Design review of a minibinder against a Citrobacter putative fimbrial usher protein

Target sequence: MFETFSGRNYLVNAVIPGNIAPPVGAIVRDAKGRNQGLVGLHGALYASGVEDNSRLEVRWGSHTNEHCFIQMPDNHHQPVKKIGYTQITAQCVGS

Starting binder sequence: SEDQRLIEDAVFIVIKNATRAFKKGKKVTYEDGINEFKEEIEESFDEPVESVEITKLKDGTLRFIVKFKSGKVVAVSIPIKYIIKVIKGLLQ

Structure prediction before any mutation:
Amino acid sequence: MFETFSGRNYLVNAVIPGNIAPPVGAIVRDAKGRNQGLVGLHGALYASGVEDNSRLEVRWGSHTNEHCFIQMPDNHHQPVKKIGYTQITAQCVGS
Amino acid sequence: SEDQRLIEDAVFIVIKNATRAFKKGKKVTYEDGINEFKEEIEESFDEPVESVEITKLKDGTLRFIVKFKSGKVVAVSIPIKYIIKVIKGLLQ
């Protein structure tokens, strides 16, 4: 069985302005640069070890228009799941 | 469909977890991956899985067929190129 990181696991339906999704393989990092996950199909973002209120960067290139940011919620009153993901929909904004 | 989306989610979650475990020097086996996949699906569908079949198709896709103990069957196909792209990104 694979280990999960501490923090919360999220499935984020990520939306960029214009109703498009980040591309498959985009990388998700926290403010400290730690790799937190990835983007799969249909804008679905799978992140592990996410701290409450954190801001995640979603990046698919080196140019300034090849990233966006997602503000993660505060769920400190909810137990951390061992299996499964908390599903949310969030906008991924350029700055 | 929503059921197909849930299977896709489980696939990418397992790929993420397996790749990260591999990157940390942990032993990653096919059997561990299948068990994790079943666990993710059972959690998201809230029903037990009877079997999983994975088939590589000639067009470069993997077909996942999940059969539940209820008799429900859900199938998805995912291009292998996307799985490779995700793994490459995680290994960067």

The structures and outcomes described here were all computed, and no affinity was measured.

Mutant 1. Binding-wise, the Asp9 to Tyr variant was predicted to be severely impaired. On the binder's first helix, Asp9 had rested against the target's Leu11 and Tyr46 and hydrogen-bonded to that tyrosine. With the mutation, no reliable bound arrangement emerged, which suggested that an aromatic ring was too bulky for a site suited to a short polar group. The starting sequence remained the working design.

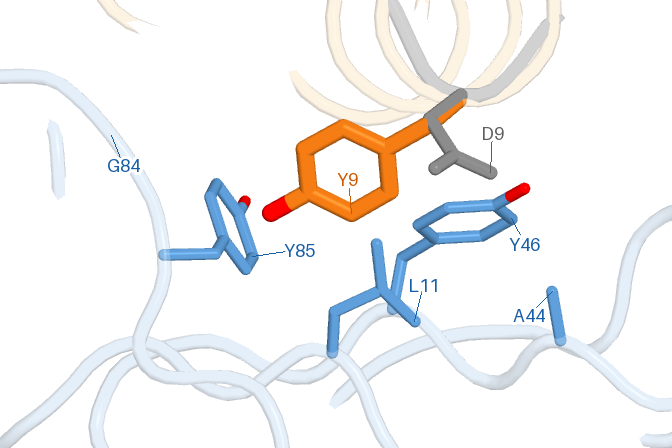
Asp9 to Tyr overlaid on the earlier pose near target Leu11 and Tyr46, with the old side chain gray, the new one orange and target residues blue. These views use one predicted model apiece and draw its polar contacts as dashes; the text follows the consensus of the predictions, so the two can differ.

Mutant 2. With Glu8 to Arg, Lys24 to Glu, Glu40 to Ile and Ile78 to Val combined, the predicted grip on the target loosened sharply. In the first helix, Glu8 had touched target Leu41 and hydrogen-bonded to His42, while Lys24 had lain against target Phe5. Binder Glu40 had only grazed the target's Ile83 to Tyr85 loop, and binder Ile78 had brushed Leu41. The mutant could not be placed with confidence. Either charge reversal might have contributed, but no mutation could be singled out, and all were dropped.

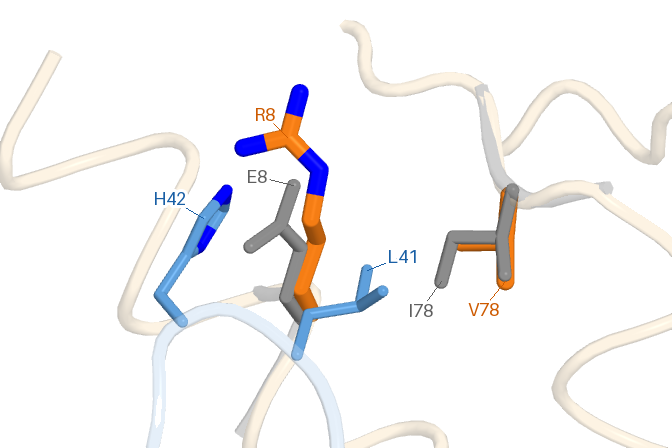
Glu8 to Arg and Ile78 to Val overlaid on the earlier pose, beside target Leu41 and His42.

Mutant 3. With Arg5 to Met, the binder was expected to bind far less tightly. Arg5, near the start of the first helix, had made only glancing contact with target Asn13 and His42, yet removing its positive charge left the complex without a dependable pose. Such faint contacts did not explain the result. Arg5 stayed.

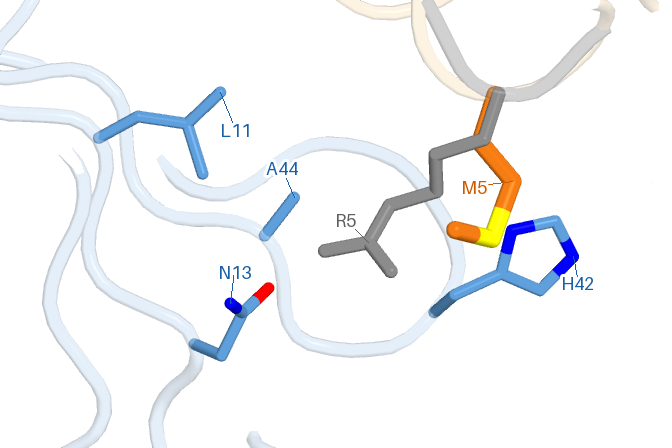
Arg5 to Met overlaid on the earlier pose, near target Asn13 and His42.

Mutant 4. Glu36 became Phe, and predicted target binding was essentially preserved. Neither side chain at this second-helix position touched the target consistently, so the ring gained no lasting hydrophobic partner. Elsewhere, binder Glu8 left target Leu41 and binder Lys85 lost its hydrogen bond to the backbone of target Val24, at no evident cost. The mutation was not kept.

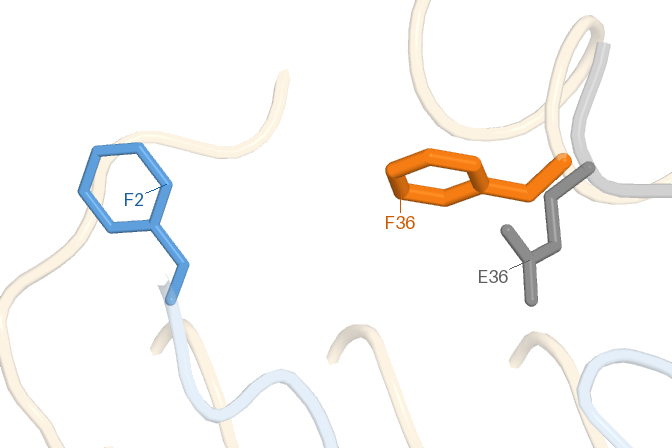
Glu36 to Phe, shown with target Phe2.

Mutant 5. Introducing Phe12 to Glu, Asn17 to Arg, Asp32 to Ser and Ile78 to Lys greatly lowered the binder's predicted affinity. Phe12, on the first helix, had covered target Gly40, Leu41 and Tyr46. Binder Asn17 and Ile78 had just reached target Tyr85 and Leu41 respectively, and Asp32 had no regular partner. No trustworthy pose remained. Putting a carboxylate on the greasy patch under Phe12 was a plausible cause, though it was never tested alone. The set was discarded.

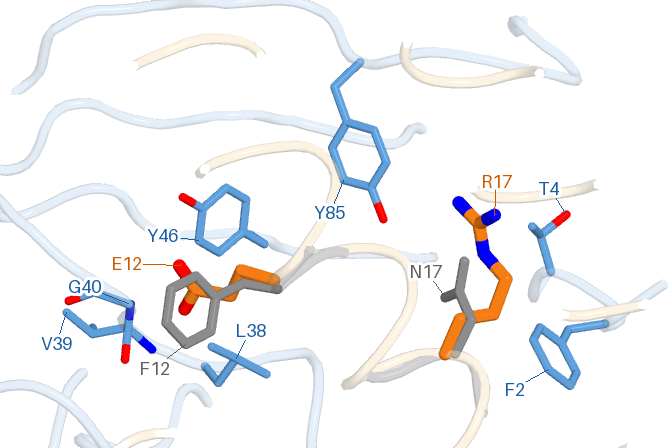
Phe12 to Glu and Asn17 to Arg overlaid on the earlier pose, with target Leu38, Gly40, Tyr46 and Tyr85.

Mutant 6. What Gly89 to Ser did was boost predicted binding. Near the end of the binder's third helix, glycine had only skimmed target Ile27 and Asn35. Serine fitted against target Gly25 and Ile27 and hydrogen-bonded to the Gly25 backbone, although binder Glu8 lost touch with target Leu41. A small hydroxyl-bearing side chain apparently filled the gap while satisfying an exposed backbone group. This mutant became the working design.

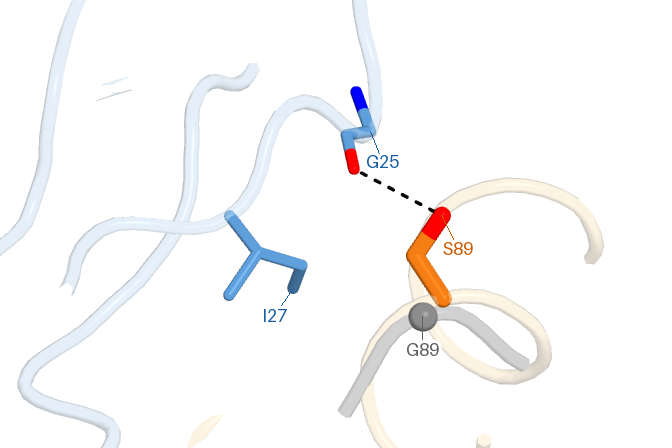
Gly89 to Ser beside target Gly25 and Ile27.

Mutant 7. For the Asp9 to Phe variant, modelled binding was badly impaired. The binder adopted a different pose, in which Phe9 lay against target Asn9, Tyr10, Tyr46, Ala47 and Tyr85. Aspartate's contact with Leu11 and its hydrogen bond to Tyr46 were gone. As with tyrosine, the ring seemed not to fit the original site, and its new neighbors did not compensate. Asp9 was retained.

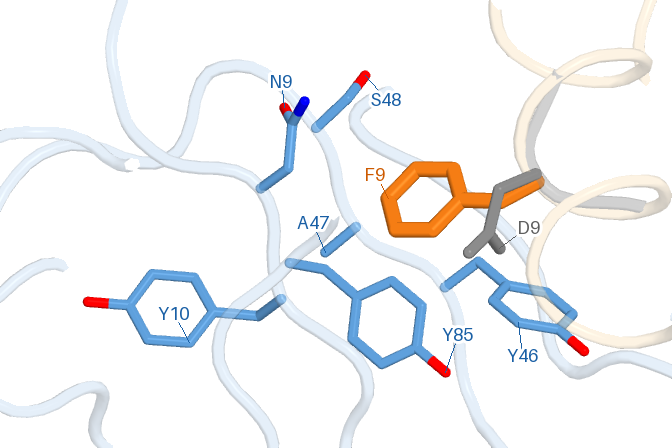
Asp9 to Phe, with the old binder laid onto the new pose, among target Asn9, Tyr10, Tyr46 and Tyr85.

Mutant 8. The predicted grip of the Ser44 to Phe variant tightened. Serine, on the second helix, had made no lasting contact, whereas phenylalanine reached target Leu11, probably burying nonpolar surface that the shorter residue could not cover. Binder Asn17 and Ala18 also settled against target Phe2, and Arg20 against Phe5, while binder Phe12 slipped off Gly40. Phe44 joined Ser89 in the working design.

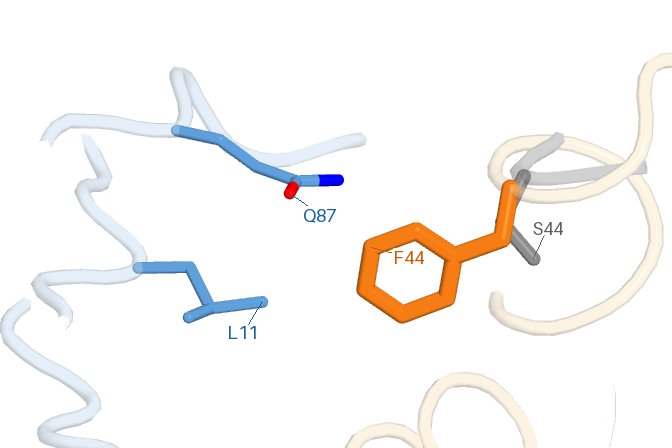
Ser44 to Phe with target Leu11 and Gln87.

Mutant 9. With Arg20 to Asn, the binder was expected to bind about as tightly. The long first-helix arginine had leaned on target Phe5, and the shorter asparagine found no steady partner. Binder Asn17 and Ala18 also left target Phe2, and a salt bridge between binder Lys24 and target Glu3 disappeared. These contacts with the target's N-terminal loop therefore seemed to add little. Arg20 was left in place.

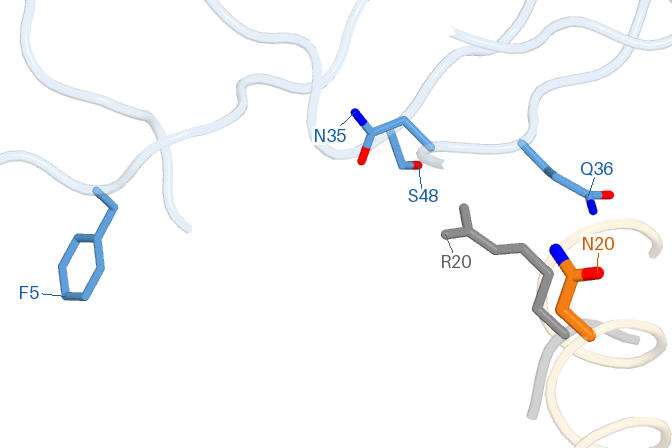
Arg20 to Asn with target Phe5, Asn35, Gln36 and Ser48.

Mutant 10. This combined Asn17 to Asp, Glu43 to Asp, Tyr82 to Asp and Val86 to Ala, and predicted target binding was enhanced. Position 17 traded contact with target Phe2 for a light touch on Ser48 and Tyr85. On the second helix, Asp43 gave up target Ile83, kept Gly84 and formed a salt bridge with Lys81. On the third, Asp82 kept target Val24 but no longer reached Leu41, and Ala86 still met Leu38.

Elsewhere, binder Phe12 regained target Gly40 and binder Glu40 met Tyr85, while Glu8 lost its hydrogen bond to His42, and Ala18 and Val28 left Phe2. Shorter side chains may have let the helices seat better, but the credit could not be divided. The whole set entered the working design.

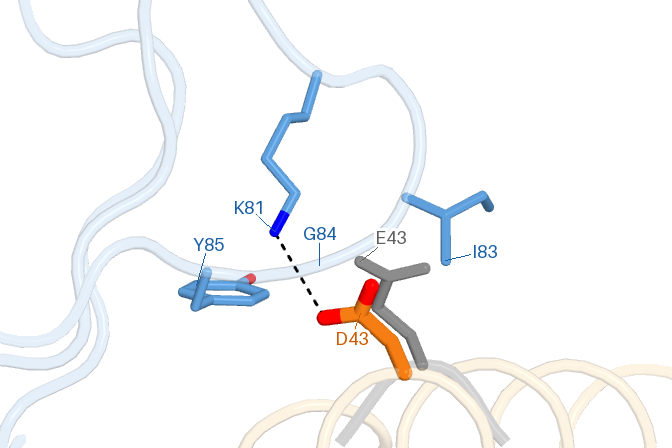
Glu43 to Asp beside target Lys81, Ile83, Gly84 and Tyr85.

Mutant 11. Introducing Arg5 to Lys, Lys16 to Met, Asp17 to Ile and Leu90 to Asn lowered predicted affinity steeply. Met16 kept the first-helix lysine's packing on target Gly37, Leu38 and Tyr46 but could not reproduce its hydrogen bonds to Ser48 and Tyr85. Asn90, on the third helix, kept target Leu38 and lost Ile27. Lys5 no longer brushed target His42, and Ile17 shifted to target Phe2.

Binder Arg20 gained hydrogen bonds to target Ser48 and the Gln36 backbone, but binder Glu40 and Asp43 lost their hold on the target loop spanning Lys81 to Tyr85. Losing the amine at 16 or the hydrophobic side chain at 90 could have been costly, though neither was isolated. None of the mutations was carried forward.

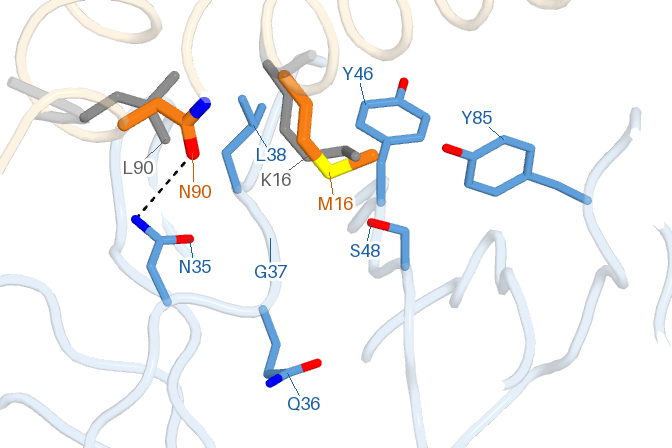
Lys16 to Met and Leu90 to Asn with target Leu38, Tyr46, Ser48 and Tyr85.

Mutant 12. Ile65 to Lys basically left predicted binding as it was. The position lay in the binder's third strand, away from the interface, where neither residue engaged the target. Binder Glu8 recovered its hydrogen bond to target His42 without apparent benefit. The working design kept Ile65.

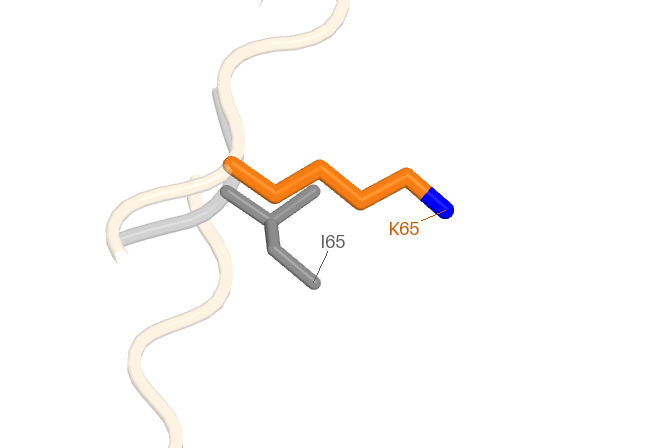
Ile65 to Lys, with no target residue near enough to draw.

Mutant 13. Binding-wise, the Ser89 to Thr variant was computed to be heavily impaired. Threonine still touched target Gly25 and Ile27, but the hydrogen bond to the Gly25 backbone vanished, and the neighboring binder Leu90 lost Ile27. The extra methyl group probably crowded the site and displaced the hydroxyl. Glycine had apparently been too small here and threonine too large, so serine stayed.

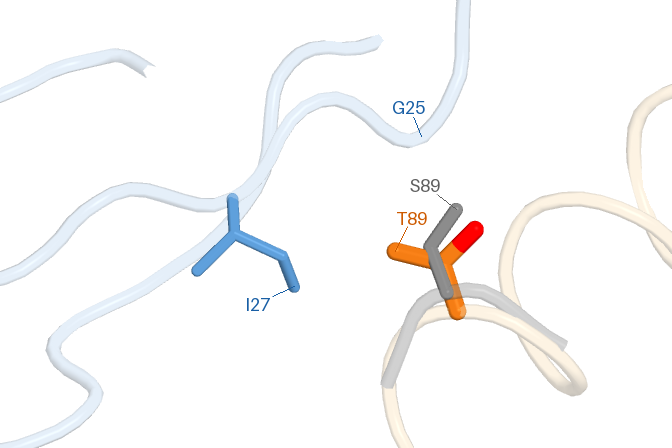
Ser89 to Thr beside target Gly25 and Ile27.

Mutant 14. The modelled grip of the Val73 to Ile variant neither tightened nor loosened appreciably. This conservative mutation in the binder's fourth strand was out of the target's reach before and after. Binder Ala18 and Val28 returned to target Phe2, another sign that contact there mattered little. It was not adopted.

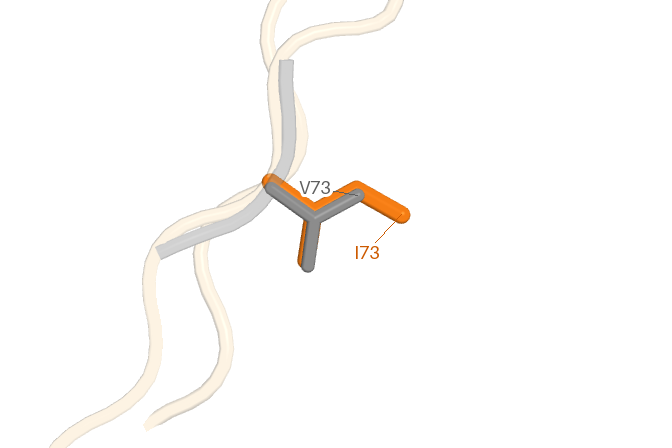
Val73 to Ile, with no target residue within drawing range.

Mutant 15. With Asp9 to Asn, the binder was expected to bind roughly as tightly. Asparagine preserved the packing on target Leu11 and Tyr46 and the hydrogen bond to Tyr46, and binder Glu8 again bonded to target His42. Set beside the aromatic mutants, this implied that position 9 depended on compact size and hydrogen bonding more than on negative charge. Asp9 remained.

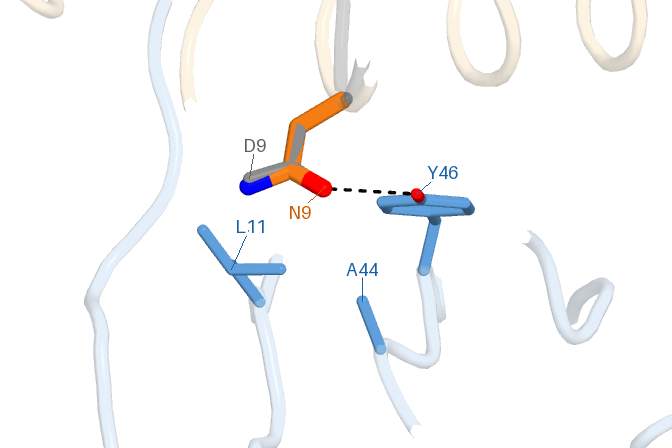
Asp9 to Asn with target Leu11, Ala44 and Tyr46.

Mutant 16. Asp43 became Ser, and computed target binding was largely preserved. Serine gave up the salt bridge to target Lys81 and only grazed Ile83 and Gly84, while binder Glu40 gained a hydrogen bond to the Gly84 backbone. Either that bond compensated or the salt bridge was worth little, which cautioned against crediting it for the gain in mutant 10. The working design kept Asp43.

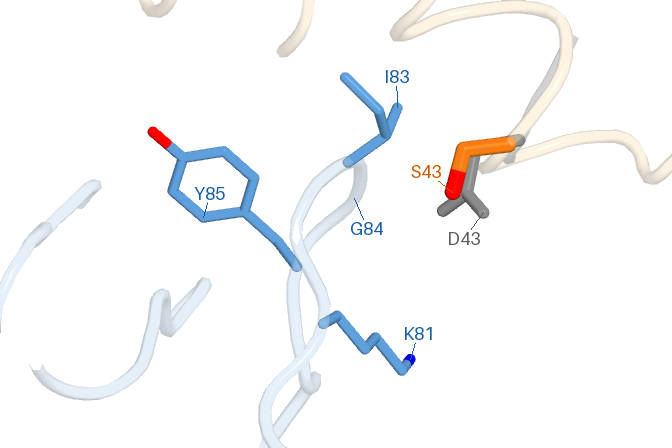
Asp43 to Ser beside target Lys81, Ile83, Gly84 and Tyr85.

Mutant 17. Introducing Lys24 to Ser kept predicted affinity at about the same level. In the working design this first-helix lysine had only a marginal contact with target Glu3, and serine had no consistent one. A positive charge at this edge seemed unnecessary, but removing it brought no advantage, and Lys24 stayed.

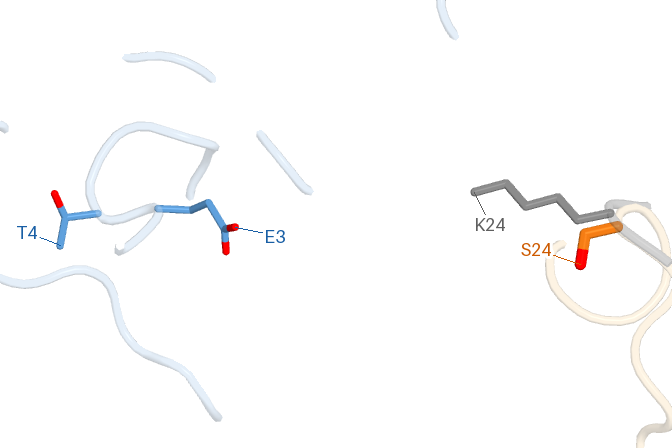
Lys24 to Ser near target Glu3 and Thr4.

Mutant 18. What Phe44 to Tyr did was reduce predicted binding drastically. Phenylalanine had sat against target Leu11, whereas tyrosine only brushed Leu11 and Tyr85, and binder Asp43 came away from target Gly84. Contacts gained by binder Ala18 and Val28 with Phe2, and by Asp82 with Leu41, did not make up for this. The added hydroxyl probably kept the ring from seating on the nonpolar surface. Phe44 was retained.

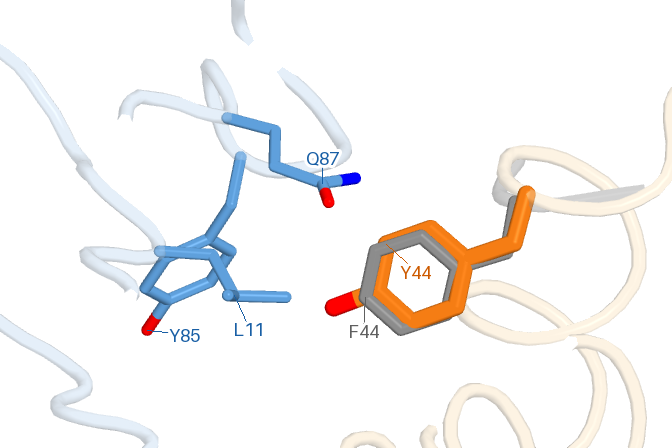
Phe44 to Tyr with target Leu11, Tyr85 and Gln87.

The best design overall was mutant 10, carrying Asn17 to Asp, Glu43 to Asp, Ser44 to Phe, Tyr82 to Asp, Val86 to Ala and Gly89 to Ser. It was predicted to bind far better than the starting binder, through a confidently modelled interface.

Final binder sequence: SEDQRLIEDAVFIVIKDATRAFKKGKKVTYEDGINEFKEEIEDFFDEPVESVEITKLKDGTLRFIVKFKSGKVVAVSIPIKDIIKAIKSLLQ

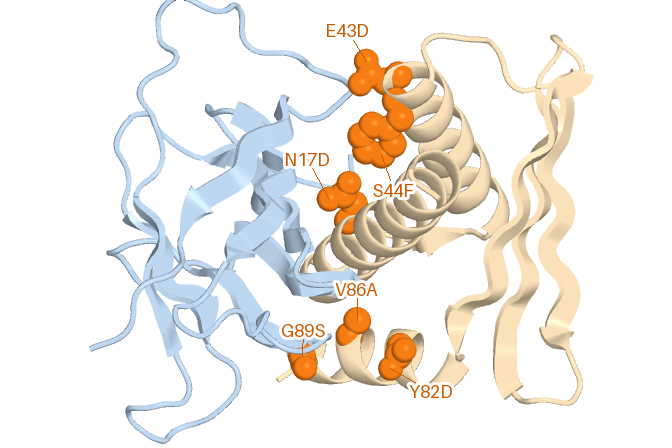
The whole final complex, with the target pale blue, the binder pale orange and side chains that differ from the start as orange spheres.

The predictions favored a binder that covered the target's nonpolar strand residues and placed hydrogen bonds precisely among them. On the first helix, this meant a compact polar residue at 9, Asp or Asn, bonded to target Tyr46. Phe12 covered target Leu38, Gly40, Leu41 and Tyr46, Ile13 met Tyr46 and Tyr85, and Lys16 supplied hydrogen bonds to Ser48 and Tyr85. These three looked worth keeping, although none was mutated alone.

On the second helix, the predictions favored Phe44 against target Leu11. On the third, they favored Ser89 bonded to the target's Gly25 backbone, with the nonpolar Ala86 and Leu90 over Leu38 and Leu90 also reaching Ile27. Binder positions 20, 24, 36, 43, 65 and 73 each tolerated the single mutation tried, and contacts with the target's N-terminal loop appeared optional.

The predictions argued against aromatic rings at binder position 9, tyrosine at 44, threonine at 89 and, for unclear reasons, methionine at 5. At the most closely fitted sites, a single added methyl or hydroxyl group was enough to cause a large loss of predicted binding.